The target is a UPF0033 domain-containing protein, with this sequence: MAEANEELDVRGLNCPQPILRLRVGLKKIKPGQVLQVIATDPGSTRDIMTFCEQTDNTLLSSSQEAGNYIFFIQKD

The binder is a nanobody of 122 residues, which starts as: QVQLVESGGGLVQAGGSLRLSCAASGRFSSINAMGWFRQAPGKERDIVAAIRVRDGGTYYADSVKGRFTISRDNAKNTVYLQMNSLKPEDTAVYYCNATYRDAYDGGPRPSWGQGTQVTVSS

Modelled complex:
């Protein structure tokens, strides 16, 4: 059972598409809710960290499994 | 780098309680958020609870709200998960994870650690 409030799959997409899709995905949730993001672009970790730093969003987890980059982002 | 050490898992009967601990060591002035995640057999690893360092804001999965409490000891860089009213469906390996604000560590982070097993019997 997925406990994140929304999932965003951006595998196969390269900069800037993961961040553009992240902005759209965050509009689907309310403040305090969590979006799980799955990406394959190796630059996604830095891009998402920078995005969260520059916006009202908190990166709760950043990990790498089986060639995927997985993030949990809380909307502030 | 920061190392995270999980502890406190075990076997407990339904309705019982456990307290998990996760201690951060090493370079820890940069921690942005800490959280607990769990993976049951045959399922994906998923978020359980998290806490933001800057303001102490928390998140709880709906399945654990009212039963689990995340807290942080700022002086020890330790996060706890108090698990009350445990159910068999809480059985999983529990993992601690953290994110950092250190610009020098902007690259991908290591995979999950070993975790701590929680088993809830009926």
């Amino acid at each position: 059972m997925a406990e994140a409030n929304e999932e965003l799959d951006v595998r196969g997409l390269n900069c800037p598409q993961p961040i553009l899709r992240l902005r759209v995905g965050l509009k689907k949730i309310k403040p305090g809710q969590v979006l799980q993001v799955i990406a394959t672009d190796p630059g996604s970790t830095r891009d998402i960290m920078t995005f969260c730093e520059q916006t009202d969003n908190t990166l709760l987890s950043s990990s790498q499994e089986a060639g995927n980059y997985i993030f949990f982002i809380q909307k502030d | 780098q920061v190392q995270l050490v999980e502890s406190g898992g075990g076997l407990v009967q339904a309705g019982g309680s456990l307290r998990l601990s996760c201690a951060a060591s090493g370079r820890f002035s940069s921690i942005n958020a800490m959280g607990w995640f769990r993976q049951a057999p045959g399922k994906e690893r998923d978020i359980v609870a998290a806490i933001r360092v800057r303001d102490g804001g928390t998140y709880y999965a709906d399945s654990v709200k009212g039963r689990f409490t995340i807290s942080r000891d700022n002086a020890k860089n330790t996060v706890y998960l108090q698990m009350n009213s445990l159910k068999p469906e809480d059985t999983a390996v529990y993992y601690c994870n953290a994110t950092y604000r250190d610009a020098y560590d902007g690259g991908p982070r290591p995979s999950w650690g070993q975790g701590t097993q929680v088993t809830v019997s009926s």

Residues are numbered sequentially along each chain, not by an antibody scheme. Every structure and binding effect described here is a computed prediction, however plausible, and none has been measured.

The starting design lies across the target's L59 to S63 strand, using both its loops and its framework. Binder N32 and T99 hydrogen-bond to the backbone of target L59, A33 and A50 rest on target L60, and N97 bonds to target S61. Binder F37 and I47 cover target F72, while D46, Y59 and S63 hydrogen-bond to target E3. Salt bridges join binder R52 and R54 to target D76, and binder R45 to target E65.

What happens when the binder's CDR3 changes from T to H at position 99 and from R to H at position 109? The result is a large predicted loss. T99 bonds to the backbone of target L59 and lies against L59, L60 and S61, whereas R109 only grazes target Q64. The variant cannot be placed reliably on the target. A ring may be too bulky for the threonine's niche, but the trial does not separate the two mutations.

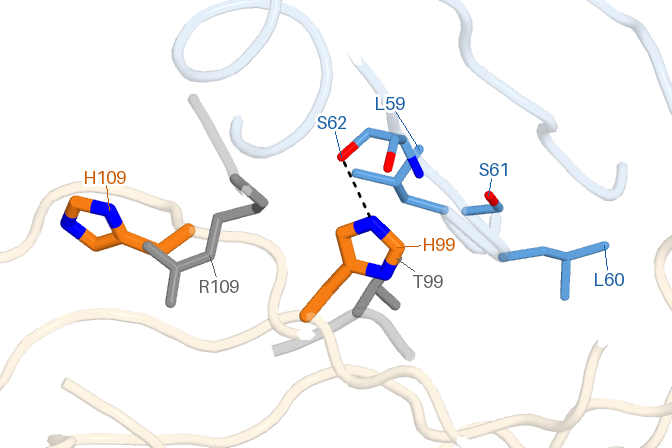
T99H and R109H beside target L59, L60, S61 and S62, with old side chains gray, new ones orange and target residues blue. Only one of the repeated predictions is pictured each time, with dashes for its possible hydrogen bonds; the text follows the consensus of the predictions, so the two can differ.

How does the start fare with Y to E at position 100 and G to D at position 106? It ranks far worse. Both original CDR3 residues brush target M49, and G106 also skims target T45 and R46. The variant's pose is uncertain, so its contacts are unknown. Acids may be unwelcome near methionine, or the loop may need glycine's flexibility.

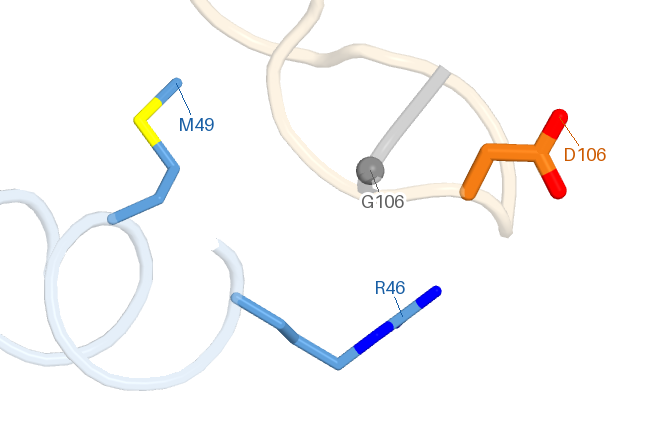
G106D with target R46 and M49.

What about N to R at position 32 with A to R at position 33, both in CDR1? Predicted binding is much weaker. Binder N32 bonds to the backbone of target L59 and A33 sits on target L60, but no dependable pose emerges with the arginines. Two long, charged side chains plausibly crowd this uncharged stretch.

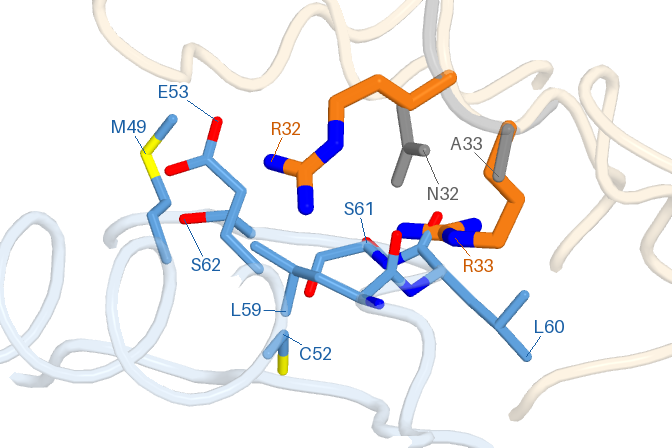
N32R and A33R, overlaid on the earlier pose, with target M49, C52, E53 and L59 to S62.

Where does Y to S at position 59, with G to R at position 106, leave the design? It is far inferior by the score. Binder Y59, in CDR2, bonds to the backbone of target E3 and leans on V34, a reach that serine lacks. Arginine at 106 could also be repelled by target R46. With no trustworthy pose, either explanation remains open, and the start is still the running best.

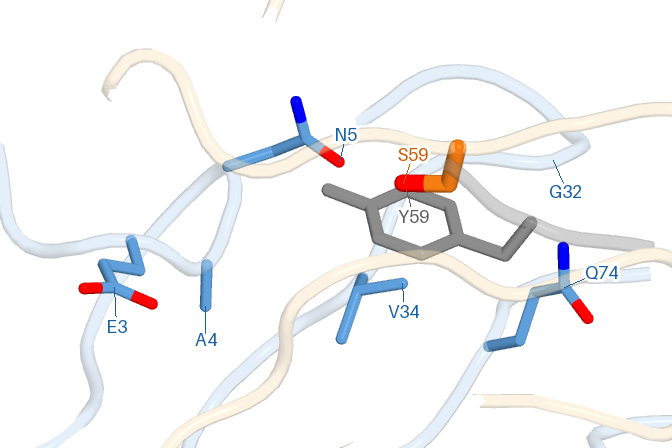
Y59S with target E3, A4, N5, G32, V34 and Q74.

What follows from R to K at position 101 and P to V at position 110? The pair is predicted to strengthen binding and becomes the running best. Neither original CDR3 residue touches the target steadily. Now V110 presses against target M49 and S62, while K101 just reaches target E53. Binder P108 also meets M49, and W112 gains contact with target S61 and the backbone of S62, although binder N32 and A33 lose their hold. The added nonpolar packing is a likely benefit, but neither mutation is tested alone.

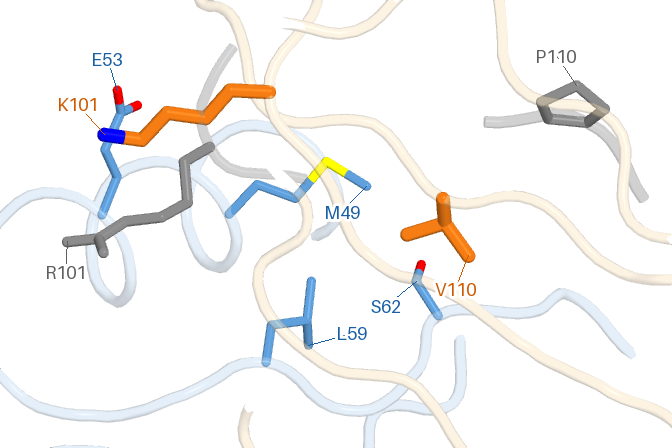
P110V and R101K with target M49, E53, L59 and S62, the old binder overlaid on the new pose.

How does this design respond to T to S at position 58 and K to S at position 101? It ranks far worse, and both mutations are dropped. Binder T58 only brushes target Q74, as K101 does target E53, yet the variant has no reliable pose. Such light contacts do not explain so large a change.

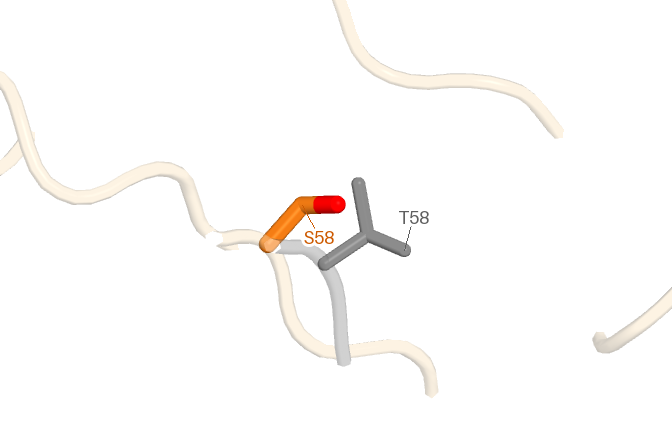
T58S in the binder, with no target residue near enough to show.

What does A to F at position 50 do? It brings a large predicted loss. Binder A50, in CDR2, rests on target L60, and phenylalanine touches both L60 and S61. Some contacts appear elsewhere, but binder D46 loses its bond to target E3, I47 leaves that residue, and T99 loses its bond to the backbone of target L59. The ring seems to wedge apart surfaces that alanine lets meet.

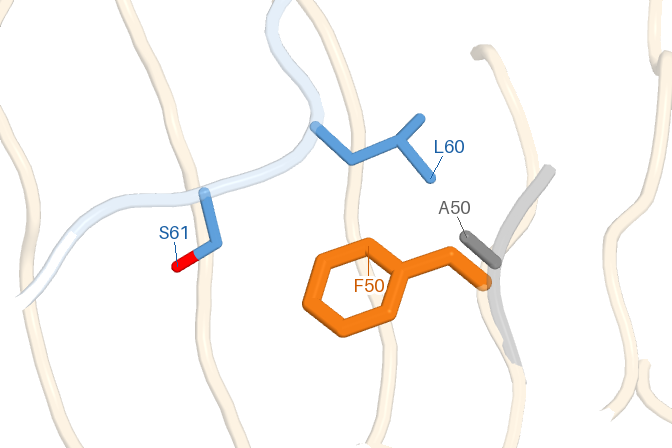
A50F with target L60 and S61.

And V to L at position 110? The variant is inferior by the score. Valine touches target M49 and S62, but leucine keeps only S62. Binder R52 also comes away from target T58, and T99 stops packing against target L59. Both side chains are hydrophobic, so size or shape probably makes the difference.

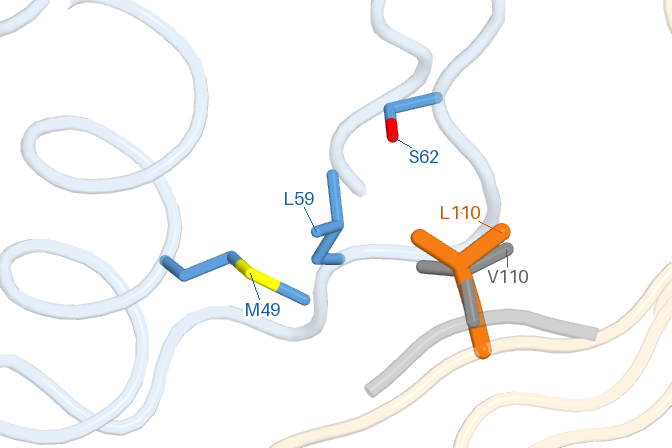
V110L with target M49, L59 and S62.

What is the effect of P to K at position 108? It is predicted to weaken binding. Binder P108 lies against target M49, whereas lysine lies against target E53 without forming a salt bridge. Nearness to an opposite charge apparently does not repay the lost nonpolar contact.

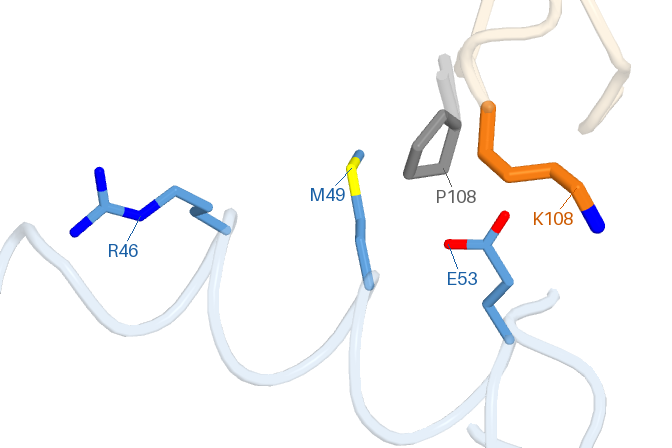
P108K with target R46, M49 and E53.

How do Y to Q at position 59 and N to H at position 97 perform together? Predicted binding is much weaker. In the running best, binder Y59 hydrogen-bonds to target E3 and N5 and touches V34, and glutamine keeps only the V34 contact. Binder H97 stays against target S61 and adds a bond to the backbone of S62. The pose shifts, however, taking binder F37 off target F72 and moving binder D46 from target E3 to near the like charge of E65. Either mutation could drive that shift.

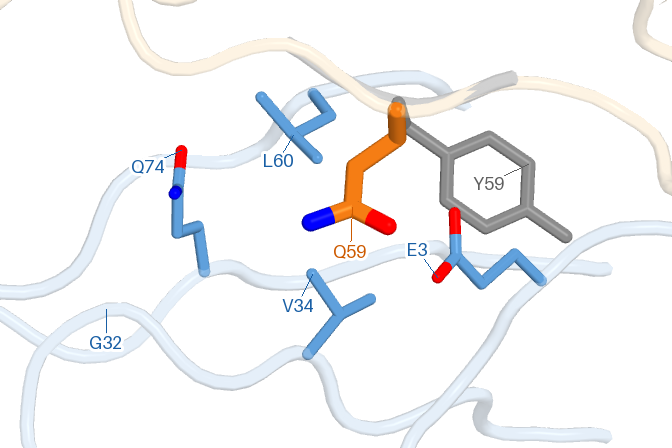
Y59Q with target E3, G32, V34, L60 and Q74, the old binder overlaid on the new pose.

What comes of P to Y at position 108 with V to I at position 110? The design ranks worse. Tyrosine keeps target M49 and adds packing and a hydrogen bond at L59, while isoleucine adds target L59 and S61 to valine's contacts. Meanwhile, binder R52 loses target T58, Y59 loses its bond to target N5, and T99 loses its packing on target L59. The combined bulk may unseat the rest of the interface.

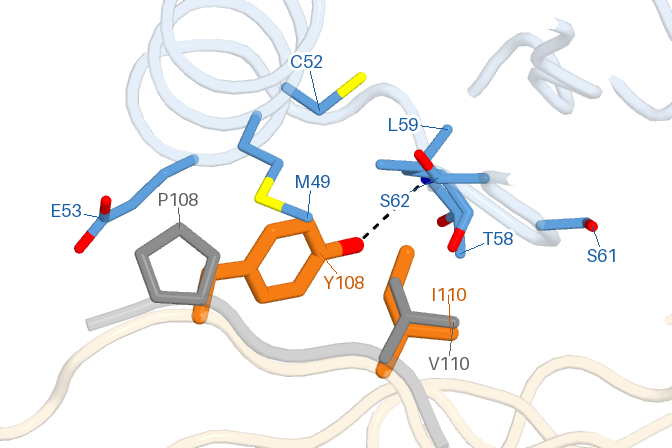
V110I and P108Y with target M49, C52, E53, T58, L59, S61 and S62.

How does P to L at position 108 compare? It is superior by the score and becomes the running best. Leucine retains proline's contact with target M49 and extends to E53 and L59, a nonpolar reach that suits the methionine and leucine there. Its backbone also hydrogen-bonds to E53, plausibly because it has the amide hydrogen that proline lacks. Binder N97 gains a bond to the backbone of target L60.

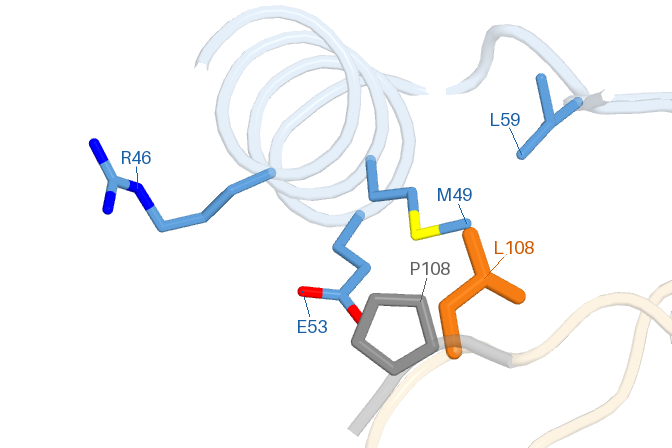
P108L with target R46, M49, E53 and L59.

What happens with N to K at position 32 and D to T at position 105? The pair gives a predicted gain and is carried forward. Binder N32 has no steady contact by this stage, and lysine only grazes target T58. Position 105 has no lasting contact in either form. Binder V110 picks up target S61, while T99 loses target L60. These contacts do not explain the gain, though a more positive binder might suit a site bearing several acidic residues.

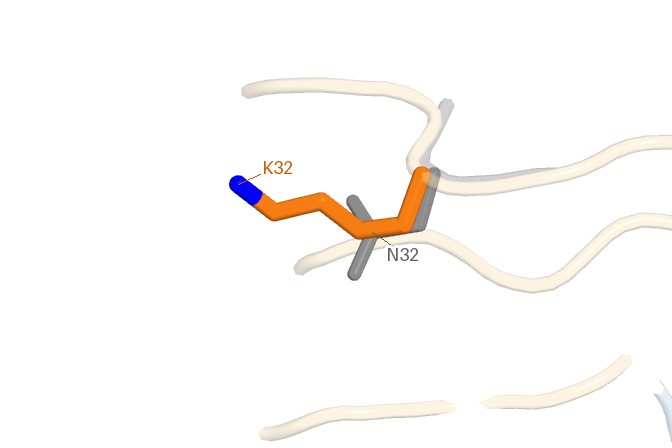
N32K in the binder, with no target residue near enough to show.

What about I to L at position 31 with L to Q at position 108? Predicted binding is much weaker. Binder position 31 makes no steady contact either way. Q108 keeps the backbone bond to target E53 and adds a bond to the backbone of L59, but gives up M49. Binder E44 also approaches the like charge of target E65. Losing M49 echoes the lysine result, although an effect of position 31 on CDR1 cannot be excluded.

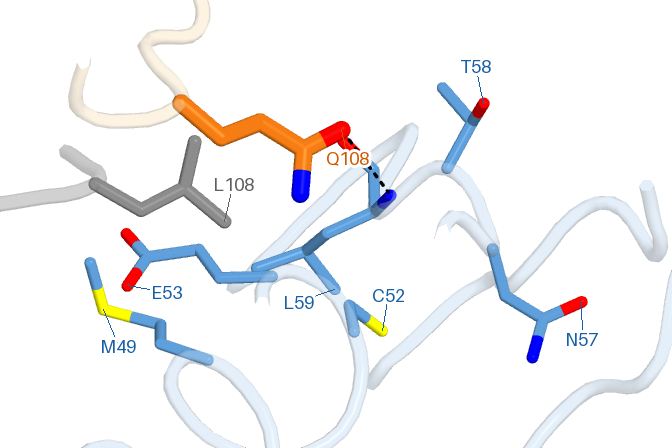
L108Q with target M49, C52, E53, N57, T58 and L59.

Where do R to K at position 54 and R to E at position 109 lead? The design ranks about the same, and the running best stands. Binder K54 preserves the salt bridge to target D76 and adds a bond to the backbone of D56, while position 109 has no steady contact. Binder K101 gains a salt bridge to target E53 as L108 loses its bond there. Either positive side chain seems able to serve at 54.

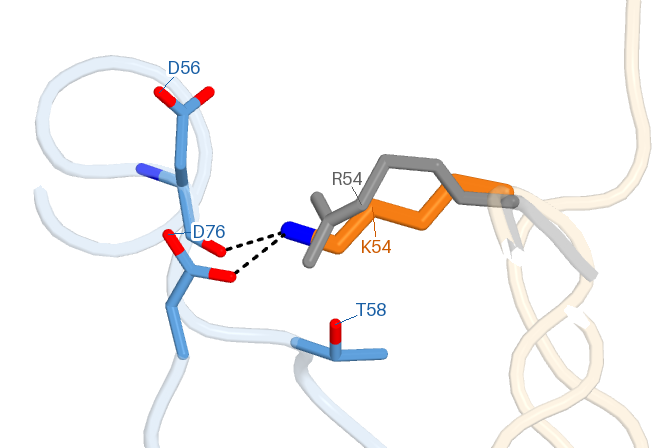
R54K with target D56, T58 and D76.

What does V to I at position 110 do alone? It is predicted to weaken binding. Binder V110 now touches target S61 and S62, and isoleucine adds M49 and L59. Yet binder R52 loses target T58, as it does with leucine here. One extra carbon may be enough to disturb how the binder sits.

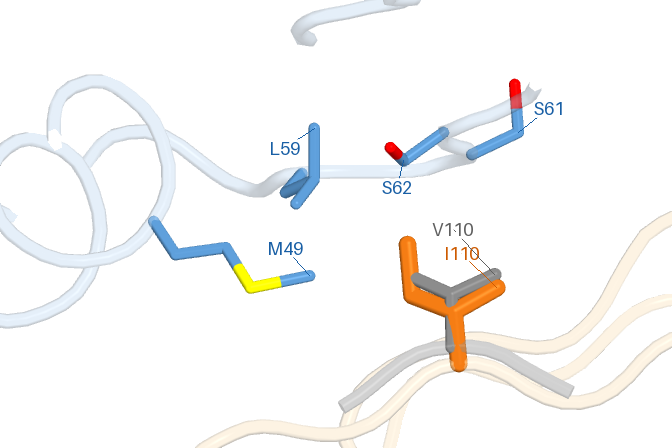
V110I with target M49, L59, S61 and S62.

The best design overall carries N32K, R101K, D105T, P108L and P110V. It ranks far better than the start and has a confidently predicted interface. Its sequence is: QVQLVESGGGLVQAGGSLRLSCAASGRFSSIKAMGWFRQAPGKERDIVAAIRVRDGGTYYADSVKGRFTISRDNAKNTVYLQMNSLKPEDTAVYYCNATYKDAYTGGLRVSWGQGTQVTVSS

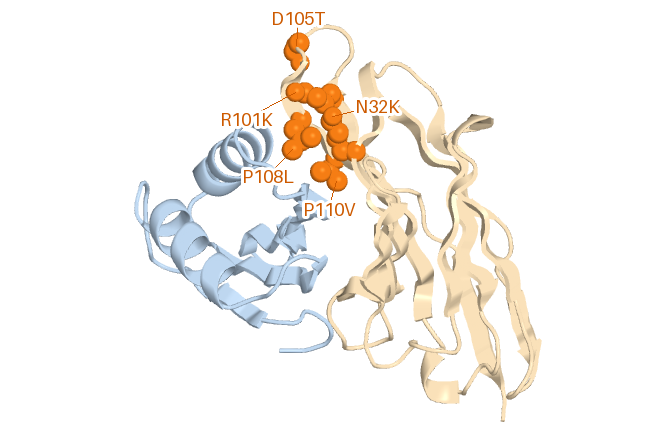
The final complex, with the target pale blue, the binder pale orange and side chains that differ from the start as orange spheres.

For this target, the predictions favor a close fit along its L59 to S63 strand. Binder position 50 should stay small against target L60, with N97, T99 and W112 bonding to the strand's backbone. Beside that strand, leucine is preferred at binder position 108, covering target M49 while its backbone bonds to E53. At binder position 110, valine outranks both leucine and isoleucine.

The favored design also keeps binder F37 and I47 over target F72, Y59 reaching target E3, N5 and V34, and binder D46 and S63 bonding to E3. A positive side chain at binder position 54 pairs with target D76. The predictions argue against a large ring at 50, extra bulk at 110, and polar or charged side chains at 108 that abandon target M49. Added contacts at one position are a poor guide when they cost the binder its fit elsewhere.